A binder for ribosome-binding factor A faces a mixed chemical problem. The site is a β-sheet face where valines lie among polar and charged side chains, bordered by loops rich in both acids and bases. Covering the greasy parts means also accommodating the charges beside them.

The target sequence is: MRDGIETKSQRLLRIEHEIVRELSEILRAELKDPRVGFVTLLSCDVSPDLRSAVVHASPLGDARATAATMKGLQSAAGFLSTALGKRIHTRRTPSLTFVRDESIAQGVRVTTMIDEVVRRDERKAHGE

The starting antibody Fv is: VH: QVQLQQSGPDVVRPGVSVKISCKGSGYTFTKYWIHWVKQSHAKSLEWIGVINTGDGQTKYNQKFKGKAAITVDKSSSTAYLELARLTSEDSAIYYCASSKGTRPIDYWGQGTSVTVSS VL: DIVLTQSPATLSVTPGDSVSLSCRASQTINVALHWYQQKSHESPRLLIKYAKIRLSGIPSRFSGSGSGTDFTLSINSVETEDFGMYFCQQNYSDPRTFGAGTKLELK

Folding the sequences together gives this model.
Amino acid sequence: MRDGIETKSQRLLRIEHEIVRELSEILRAELKDPRVGFVTLLSCDVSPDLRSAVVHASPLGDARATAATMKGLQSAAGFLSTALGKRIHTRRTPSLTFVRDESIAQGVRVTTMIDEVVRRDERKAHGE
Amino acid sequence: QVQLQQSGPDVVRPGVSVKISCKGSGYTFTKYWIHWVKQSHAKSLEWIGVINTGDGQTKYNQKFKGKAAITVDKSSSTAYLELARLTSEDSAIYYCASSKGTRPIDYWGQGTSVTVSS
Amino acid sequence: DIVLTQSPATLSVTPGDSVSLSCRASQTINVALHWYQQKSHESPRLLIKYAKIRLSGIPSRFSGSGSGTDFTLSINSVETEDFGMYFCQQNYSDPRTFGAGTKLELK
């Protein structure tokens, strides 16, 4: 089926969802890398042998901030995999690779500080 | 079952335009982007561009700006590729193909042959 | 534009042989490299995404490896249905680009 369309086992789908959930919490609670800004983990693709996971991330910010976030995530991949292994109930913890992904879903609408700053700057430009 | 059904082959004279259709069925059409890809008889594949079927926004390979126009009709779940001012260099098979957002293309239409006869 | 260079252009093999197909990118593309198969008179089919993630339904004799600029598609024990064209494709940056392909054919 197209909207759950890859023919994946129910077990693999559950593992992928669990990985995204746990990694999101690890990022929020445990990662201290100053390069990593605001980022949402959208999904992941786990190889059938559970050795690899490609994690789709959507960083927020200008080009410089988003590049720094992706670099920070990739640098932290070993730490994140180790932390993930303590939280999931699989026999194997996959190695993690982060890729930038543009979401087309209308997920959590985050009114960003960037949008607010742009609106304030536009008001100042027109008001004076 | 998922389908991307393309319109049939076209044989046209140089200088005219052609419009190829691609109808998606068996899935939620607006959740997937539609790409167009050219395959010349030399077997090479060239990405023409993509349309976000949800909001109608397009991106084009610079090589095809001025040659190709991609549109969508959400009510009929159909994407279109229009090719303008055809020359023999435009003779090829044209595919529509879909992806979930920026992810790799994971489904292809059957292709539409365009032949520009001199 | 990111150029993908595939080699060899043609592989002539006997069923049962194991082969490797190369794709090299003109700059790093991380793991944003995907492999397609196109059999005669058919549309392309996605085999492997993100260098090494095999899609469901693809035989396990297909595998992918690599990151950065050098990528490999391996086929262990080629079967007769495997003959055709193999393309790599990147979606790291726009425009998306394809390699010129490797033809896998019967010796």
């Amino acid at each position: 089926m197209r909207d759950g369309i890859e023919t994946k086992s129910q077990r693999l789908l559950r593992i992928e969802h669990e990985i995204v959930r746990e990694l999101s919490e690890i990022l929020r609670a445990e990662l201290k890398d100053p390069r990593v800004g605001f980022v949402t983990l959208l999904s992941c693709d786990v190889s059938p042998d559970l050795r690899s996971a490609v994690v789709h991330a959507s960083p927020l910010g200008d080009a410089r901030a988003t590049a720094a976030t992706m670099k920070g995530l990739q640098s932290a991949a070993g730490f994140l995999s180790t932390a993930l292994g303590k939280r999931i109930h699989t026999r194997r913890t996959p190695s993690l690779t982060f890729v930038r992904d543009e979401s087309i879903a209308q997920g959590v609408r985050v009114t960003t500080m960037i949008d607010e700053v742009v609106r304030r700057d536009e008001r100042k430009a027109h008001g004076e | 079952q998922v389908q991307l059904q393309q319109s049939g082959p076209d044989v046209v004279r140089p200088g005219v335009s052609v419009k190829i259709s691609c109808k998606g069925s068996g899935y939620t059409f607006t959740k997937y982007w539609i790409h167009w890809v050219k395959q010349s008889h030399a077997k090479s594949l060239e990405w023409i561009g993509v349309i976000n079927t949800g909001d109608g926004q397009t991106k084009y390979n610079q090589k095809f700006k001025g040659k190709a126009a991609i549109t969508v009709d959400k009510s009929s779940s159909t994407a279109y590729l229009e090719l303008a001012r055809l020359t023999s260099e435009d003779s090829a098979i044209y595919y529509c193909a879909s992806s979930k957002g920026t992810r790799p293309i994971d489904y292809w239409g059957q292709g539409t042959s365009v032949t520009v006869s001199s | 534009d990111i150029v993908l260079t595939q080699s060899p252009a043609t592989l002539s093999v006997t069923p049962g042989d194991s082969v490797s197909l190369s794709c090299r990118a003109s700059q790093t593309i991380n793991v944003a490299l995907h492999w397609y198969q196109q059999k005669s008179h058919e549309s392309p089919r996605l085999l492997i995404k993100y260098a090494k993630i095999r899609l469901s339904g693809i035989p396990s004799r297909f595998s992918g490896s690599g990151s950065g600029t050098d990528f490999t598609l391996s086929i262990n024990s080629v079967e007769t249905e495997d003959f055709g064209m193999y393309f790599c494709q990147q979606n790291y940056s726009d425009p998306r680009t394809f390699g010129a392909g490797t033809k896998l054919e019967l010796k």

Every structure and binding outcome here is computed, and none is measured. Binder residues carry H: or L: for the heavy or light chain, numbered sequentially along each chain, and unprefixed residues belong to the target.

At the start, the heavy chain holds Arg2 and Asp3 and reaches Ser43, His56 and Asp101 through CDR-H3. The light chain covers the sheet around Val54, with L:Lys49 forming a salt bridge to Asp45. Each round is compared with the working design, the best so far.

In CDR-H1, H:Gly26 has no steady target contact, while H:Tyr107 in CDR-H3 grazes Arg2. Would the binder bind better or worse after H:G26W/Y107H?

Prediction: Neither, it should be similar. The new side chains find no partners, the pose shifts, and H:Val2 and H:Tyr32 lose Arg2. Those contacts appear dispensable, and the working design stays.

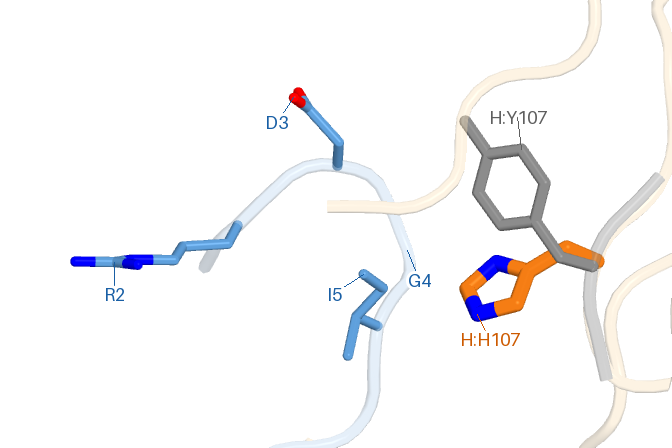
H:Y107H near Arg2 and Ile5, with the old side chain gray, the new one orange and target residues blue. Here and below, any dashes link polar atoms that lie close in one sampled model; only those that persist from model to model count as bonds in the text.

L:Tyr92 in CDR-L3 makes no lasting contact with the target. Is L:Y92K likely to strengthen binding?

Prediction: No, probably neutral. The lysine also finds no partner, which may be why its charge matters little. H:Tyr107 picks up Ile5, but the mutation is not kept.

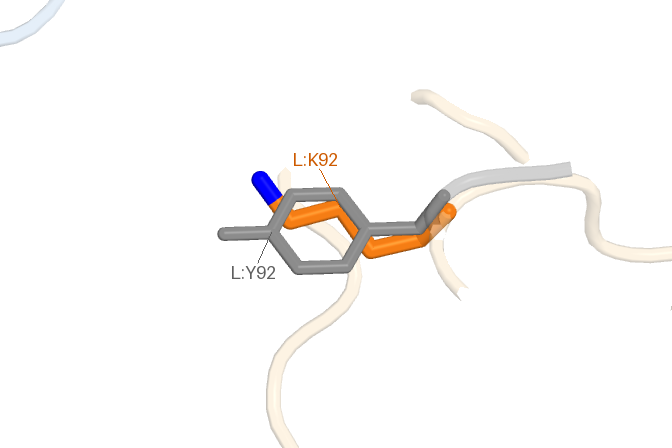
L:Y92K, with no target residue close enough to draw.

In CDR-H3, H:Thr102 hydrogen-bonds to Asp101 and the Glu102 backbone. H:Arg103 hydrogen-bonds to Ser43, rests on His56 and pairs with Asp101. L:Asp94 in CDR-L3 has no steady partner. How would H:T102E/R103K with L:D94Y change engagement with the target?

Prediction: It strengthens engagement, and all three carry forward. H:Lys103 keeps Ser43 and His56 but moves its salt bridge to Asp45. H:Glu102 lies along Asp101 to Ser103, its backbone hydrogen-bonding to Ser103, while L:Tyr94 stays free. H:Trp33 also gains Ser103. A better-seated CDR-H3 is plausible, though this round cannot divide the credit.

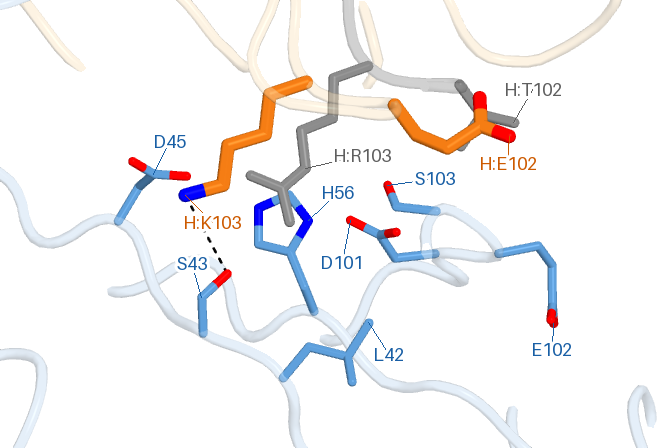
H:T102E/R103K with Ser43, Asp45, His56 and Asp101 to Ser103.

In CDR-L1, L:Asn30 brushes Thr97 to Val99 and L:Val31 rests on Thr97. L:Ile53 in CDR-L2 covers Asp45, Ser47 and Val54. Is the L:N30Q/V31T/I53H variant a stronger binder?

Prediction: No, it is far weaker, and is discarded. No reliable pose emerges, so new contacts cannot be read. Making two nonpolar side chains polar may spoil the fit against the sheet.

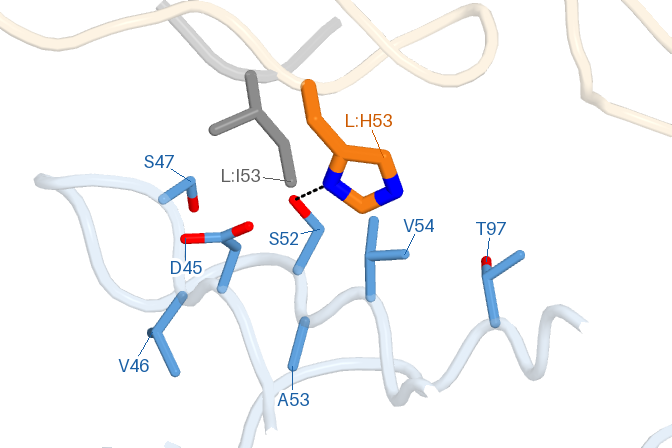
L:I53H beside Asp45, Ser47 and Val54.

H:Lys103 now touches Ser43, Asp45 and His56. Does binding get worse or better with H:K103R, which restores the original residue?

Prediction: Much worse, most likely. Arginine keeps the Ser43 hydrogen bond but loses both the Asp45 salt bridge and His56. Although arginine sat here in the starting design, the altered loop seems to suit lysine's compact charged tip better than a broad guanidinium. Lysine stays.

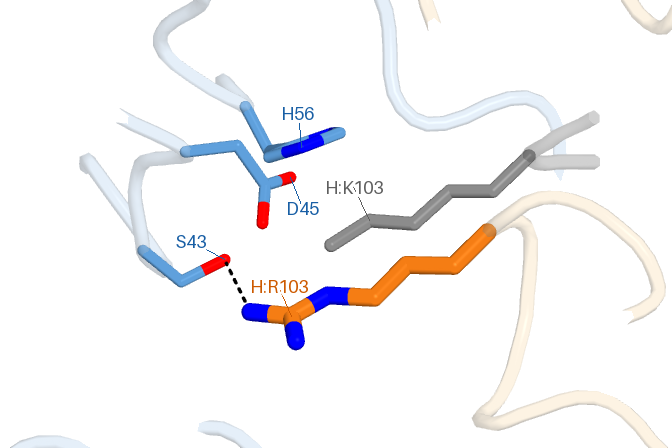
H:K103R among Ser43, Asp45 and His56.

H:Glu102 runs along Asp101 to Ser103, and L:Ile53 still covers Asp45, Ser47 and Val54. Would H:E102D with L:I53T bind better or worse?

Prediction: Worse, apparently, so neither is kept. The shorter aspartate holds the loop but sits close to the like charges of Asp101 and Glu102. Threonine loses all of isoleucine's contacts, and the pose shifts. Repulsion or lost packing could each outweigh a new salt bridge from H:Lys59 to Glu102.

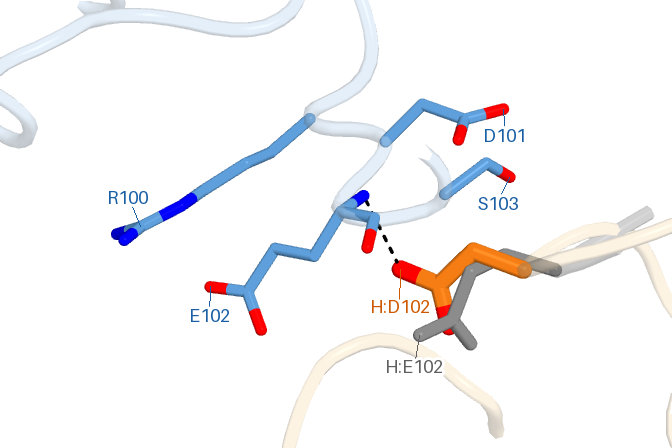
H:E102D against Asp101, Glu102 and Ser103.

H:Gly101 in CDR-H3 just reaches Ser103, and L:Tyr50 in CDR-L2 lies over Val54 and His56. Is H:G101D with L:Y50R likely to strengthen binding?

Prediction: No, it probably weakens it greatly, and the pair is dropped. The complex has no dependable pose. Aspartate may restrict a loop that needs glycine's flexibility, or arginine may make a poor cover for Val54.

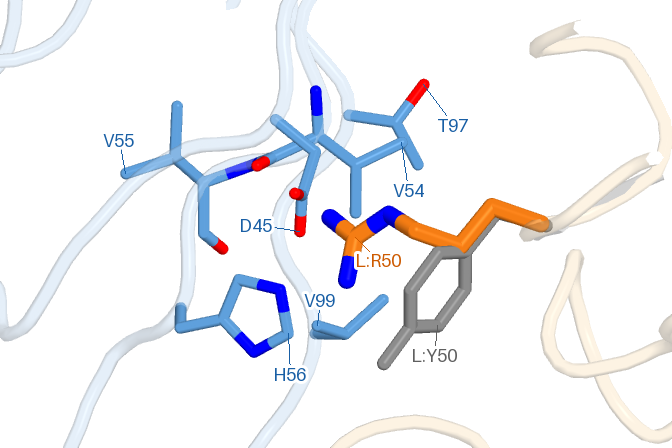
L:Y50R laid onto the earlier design's pose, near Asp45, Val54 and His56.

L:Ala32 in CDR-L1 has no steady contact, and L:Ser56 in CDR-L2 skims Glu6 to Lys8. How would L:A32Q/S56L change engagement?

Prediction: It strengthens engagement, and both join the working design. Glutamine reaches Val99 and leucine settles on Thr7. The longer side chains probably fill gaps at two separate places, though neither is tested alone.

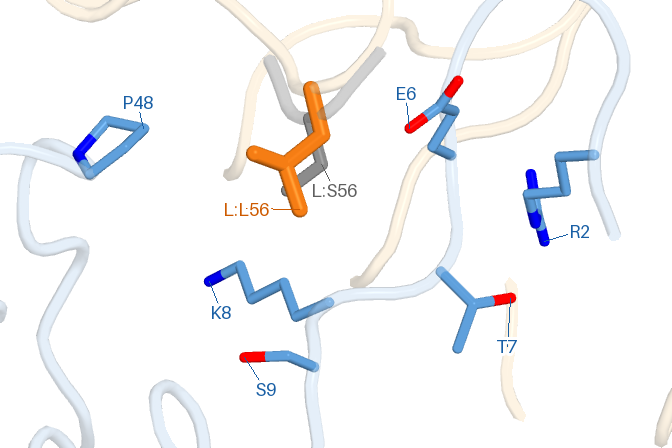
L:S56L near Glu6, Thr7 and Lys8.

H:Tyr32 in CDR-H1 is now free of the target, H:Asp106 in CDR-H3 leans on Ile5, and L:Tyr50 covers Val54 and His56, hydrogen-bonding to the latter. Is H:Y32F/D106S with L:Y50D a stronger binder?

Prediction: No, it is weaker, and is set aside. Phenylalanine stays free and serine hardly reaches Ile5. L:Asp50 keeps Val54 but loses His56 and brings negative charge near Asp45, a likely cost.

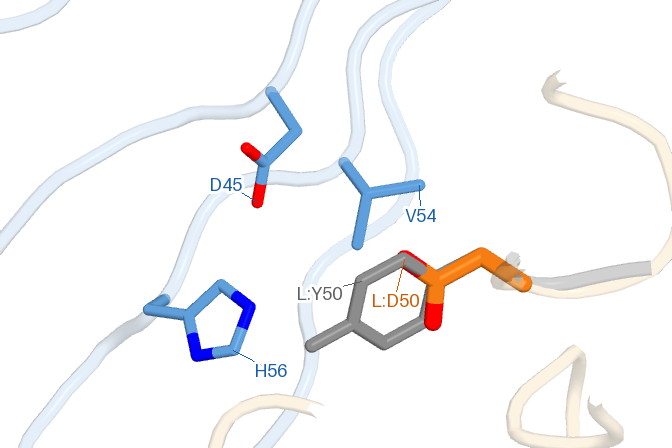
L:Y50D with Asp45, Val54 and His56.

L:Asn30 now hydrogen-bonds to the Phe98 backbone, L:Gln32 touches Val99, and L:Leu56 touches Thr7. Does binding get worse or better with L:N30Y/Q32I/L56F?

Prediction: Much worse, most likely, so the working design stands. Tyrosine reaches Gln74 and Thr97, isoleucine meets Val54, Thr97 and Val99, and phenylalanine spreads over Ile5 to Thr7. Yet the Phe98 bond disappears, the pose shifts, and H:Glu102 loses the target's Glu102. Added bulk may be displacing the binder.

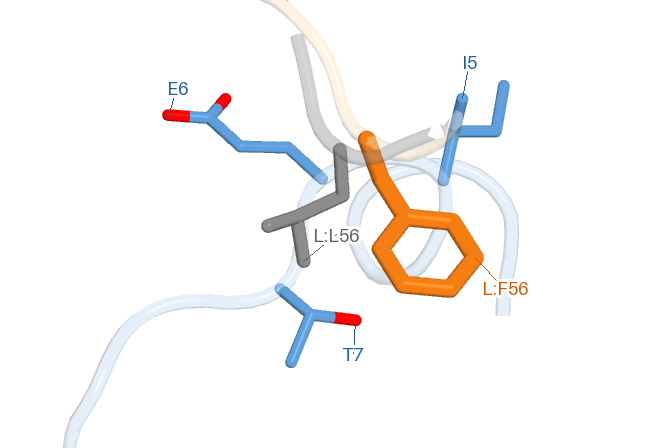
L:L56F near Ile5, Glu6 and Thr7, with the old binder laid onto the new pose.

H:Tyr27 in CDR-H1 currently has no partner, while L:Tyr50 holds Val54 and His56. Would H:Y27F with L:Y50D bind better or worse?

Prediction: Worse, apparently, and neither is kept. Phenylalanine gains Ile5, but L:Asp50 again gives up His56 and sits near Asp45. The same pattern with different companions points toward the aspartate as the cause.

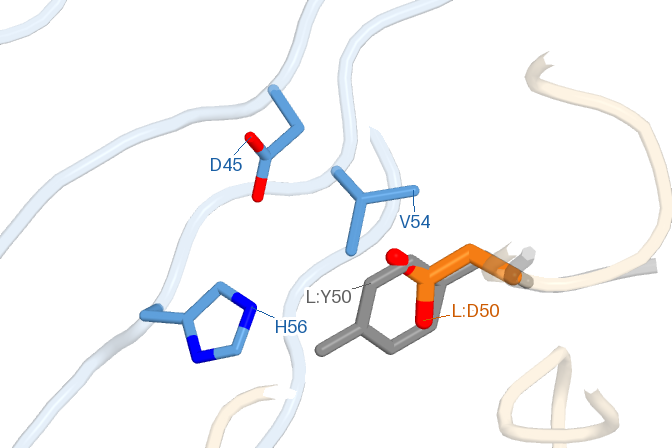
L:Y50D beside Asp45, Val54 and His56.

L:Asn30 still bonds to the Phe98 backbone. Is L:N30V likely to strengthen binding?

Prediction: No, probably neutral. Valine's side chain cannot hydrogen-bond and only grazes Thr97, so the Phe98 bond seems to contribute little. Asparagine remains.

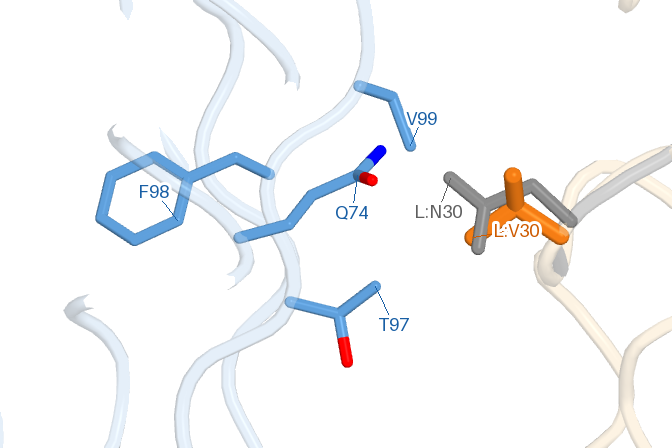
L:N30V near Thr97, Phe98 and Val99.

H:Ile105 in CDR-H3 makes no steady target contact. How would H:I105M change engagement?

Prediction: It strengthens engagement and is carried forward. Methionine does not touch the target either, while H:Asp106 loses Ile5 and L:Tyr50 loses its hydrogen bond to His56. The contacts do not explain the gain, though the unbranched side chain might help the loop settle.

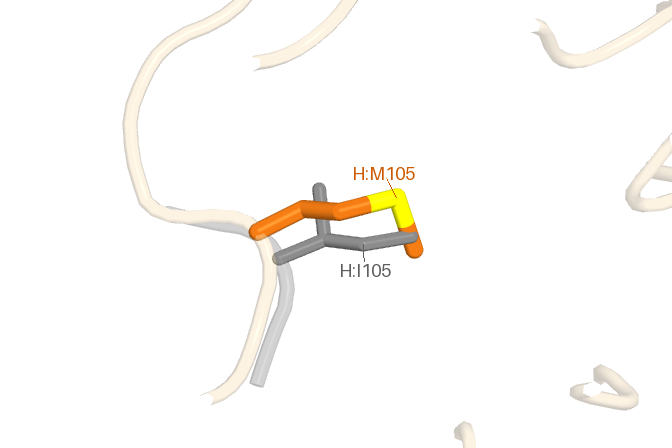
H:I105M, with no target residue near enough to show.

L:Asn30 and L:Gln32 meet the Phe98 backbone and Val99, respectively. Is the L:N30W/Q32Y variant a stronger binder?

Prediction: No, it is far weaker, and is not kept. Tryptophan reaches Gln74 and Thr97, and tyrosine keeps Val99 while bonding to the Arg100 backbone. But the pose shifts, and H:Trp33 and H:Glu102 lose their packing and hydrogen bond, respectively, with Ser103. Since valine is tolerated at L:30, crowding is a likelier explanation than the missing Phe98 bond.

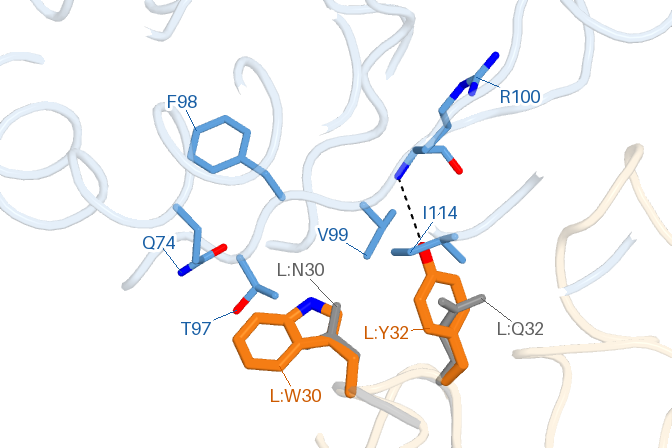
L:N30W/Q32Y near Gln74 and Thr97 to Arg100, with the old binder laid onto the new pose.

H:Trp33 in CDR-H1 rests against Ser103. Does binding get worse or better with H:W33G?

Prediction: Much worse, most likely, so tryptophan stays. Glycine touches nothing and the pose shifts. H:Glu102 loses its bond to Ser103, and H:Lys103 loses Ser43 and His56. These wider losses suggest that the indole ring braces CDR-H3.

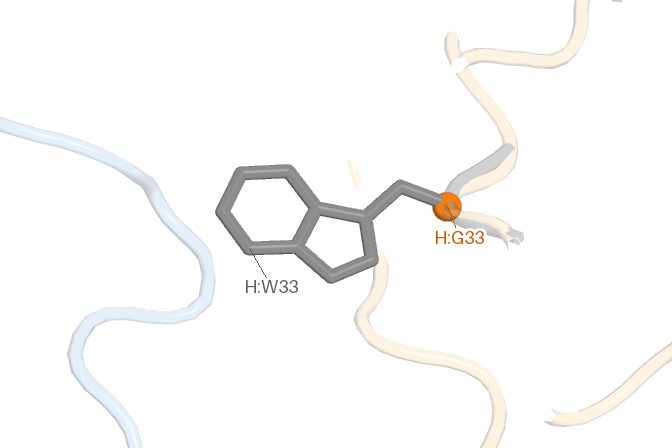
H:W33G, with the old binder laid onto the new pose and no target residue close enough to draw.

H:Tyr27 is free, H:Tyr107 lies on Ile5, and L:Val31 covers Val54 and Thr97. Would H:Y27W/Y107N with L:V31I bind better or worse?

Prediction: Worse, apparently, and the mutations are dropped. Tryptophan finds no partner, asparagine loses Ile5, and isoleucine adds Val99 as the pose shifts. Lost packing or CDR-L1 crowding could be responsible.

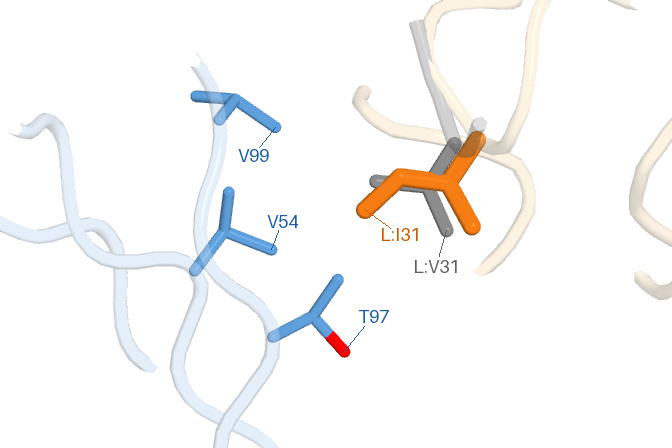
L:V31I against Val54, Thr97 and Val99.

The best design carries H:T102E/R103K/I105M and L:A32Q/S56L/D94Y. It is predicted to bind far better than the start, with a confidently modelled interface.

Its sequence is: VH: QVQLQQSGPDVVRPGVSVKISCKGSGYTFTKYWIHWVKQSHAKSLEWIGVINTGDGQTKYNQKFKGKAAITVDKSSSTAYLELARLTSEDSAIYYCASSKGEKPMDYWGQGTSVTVSS VL: DIVLTQSPATLSVTPGDSVSLSCRASQTINVQLHWYQQKSHESPRLLIKYAKIRLLGIPSRFSGSGSGTDFTLSINSVETEDFGMYFCQQNYSYPRTFGAGTKLELK

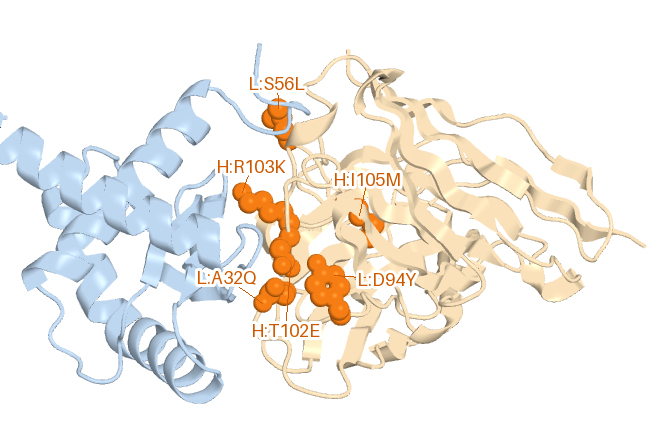
The final complex, with the target pale blue, the binder pale orange and side chains that differ from the start as orange spheres.

The predictions favor lysine at H:103, engaging Ser43, Asp45 and His56, with L:Lys49 also pairing with Asp45. They favor tryptophan at H:33 and methionine at H:105, both plausibly supporting CDR-H3, and glutamate at H:102 along the Ser103 loop. Over Val54 and its neighbors, the favored designs keep aromatic L:Tyr50 and nonpolar L:Val31 and L:Ile53. L:Gln32 reaches Val99, while L:Leu56 and H:Tyr107 cover Thr7 and Ile5.

The predictions disfavor arginine at H:103 in this loop and glycine at H:33. With less certainty, because those mutations come in groups, they disfavor charge at L:50, polar residues at L:53 and large aromatics at L:30. Extra contacts seem to help only when the binder can make them while keeping CDR-H3 seated.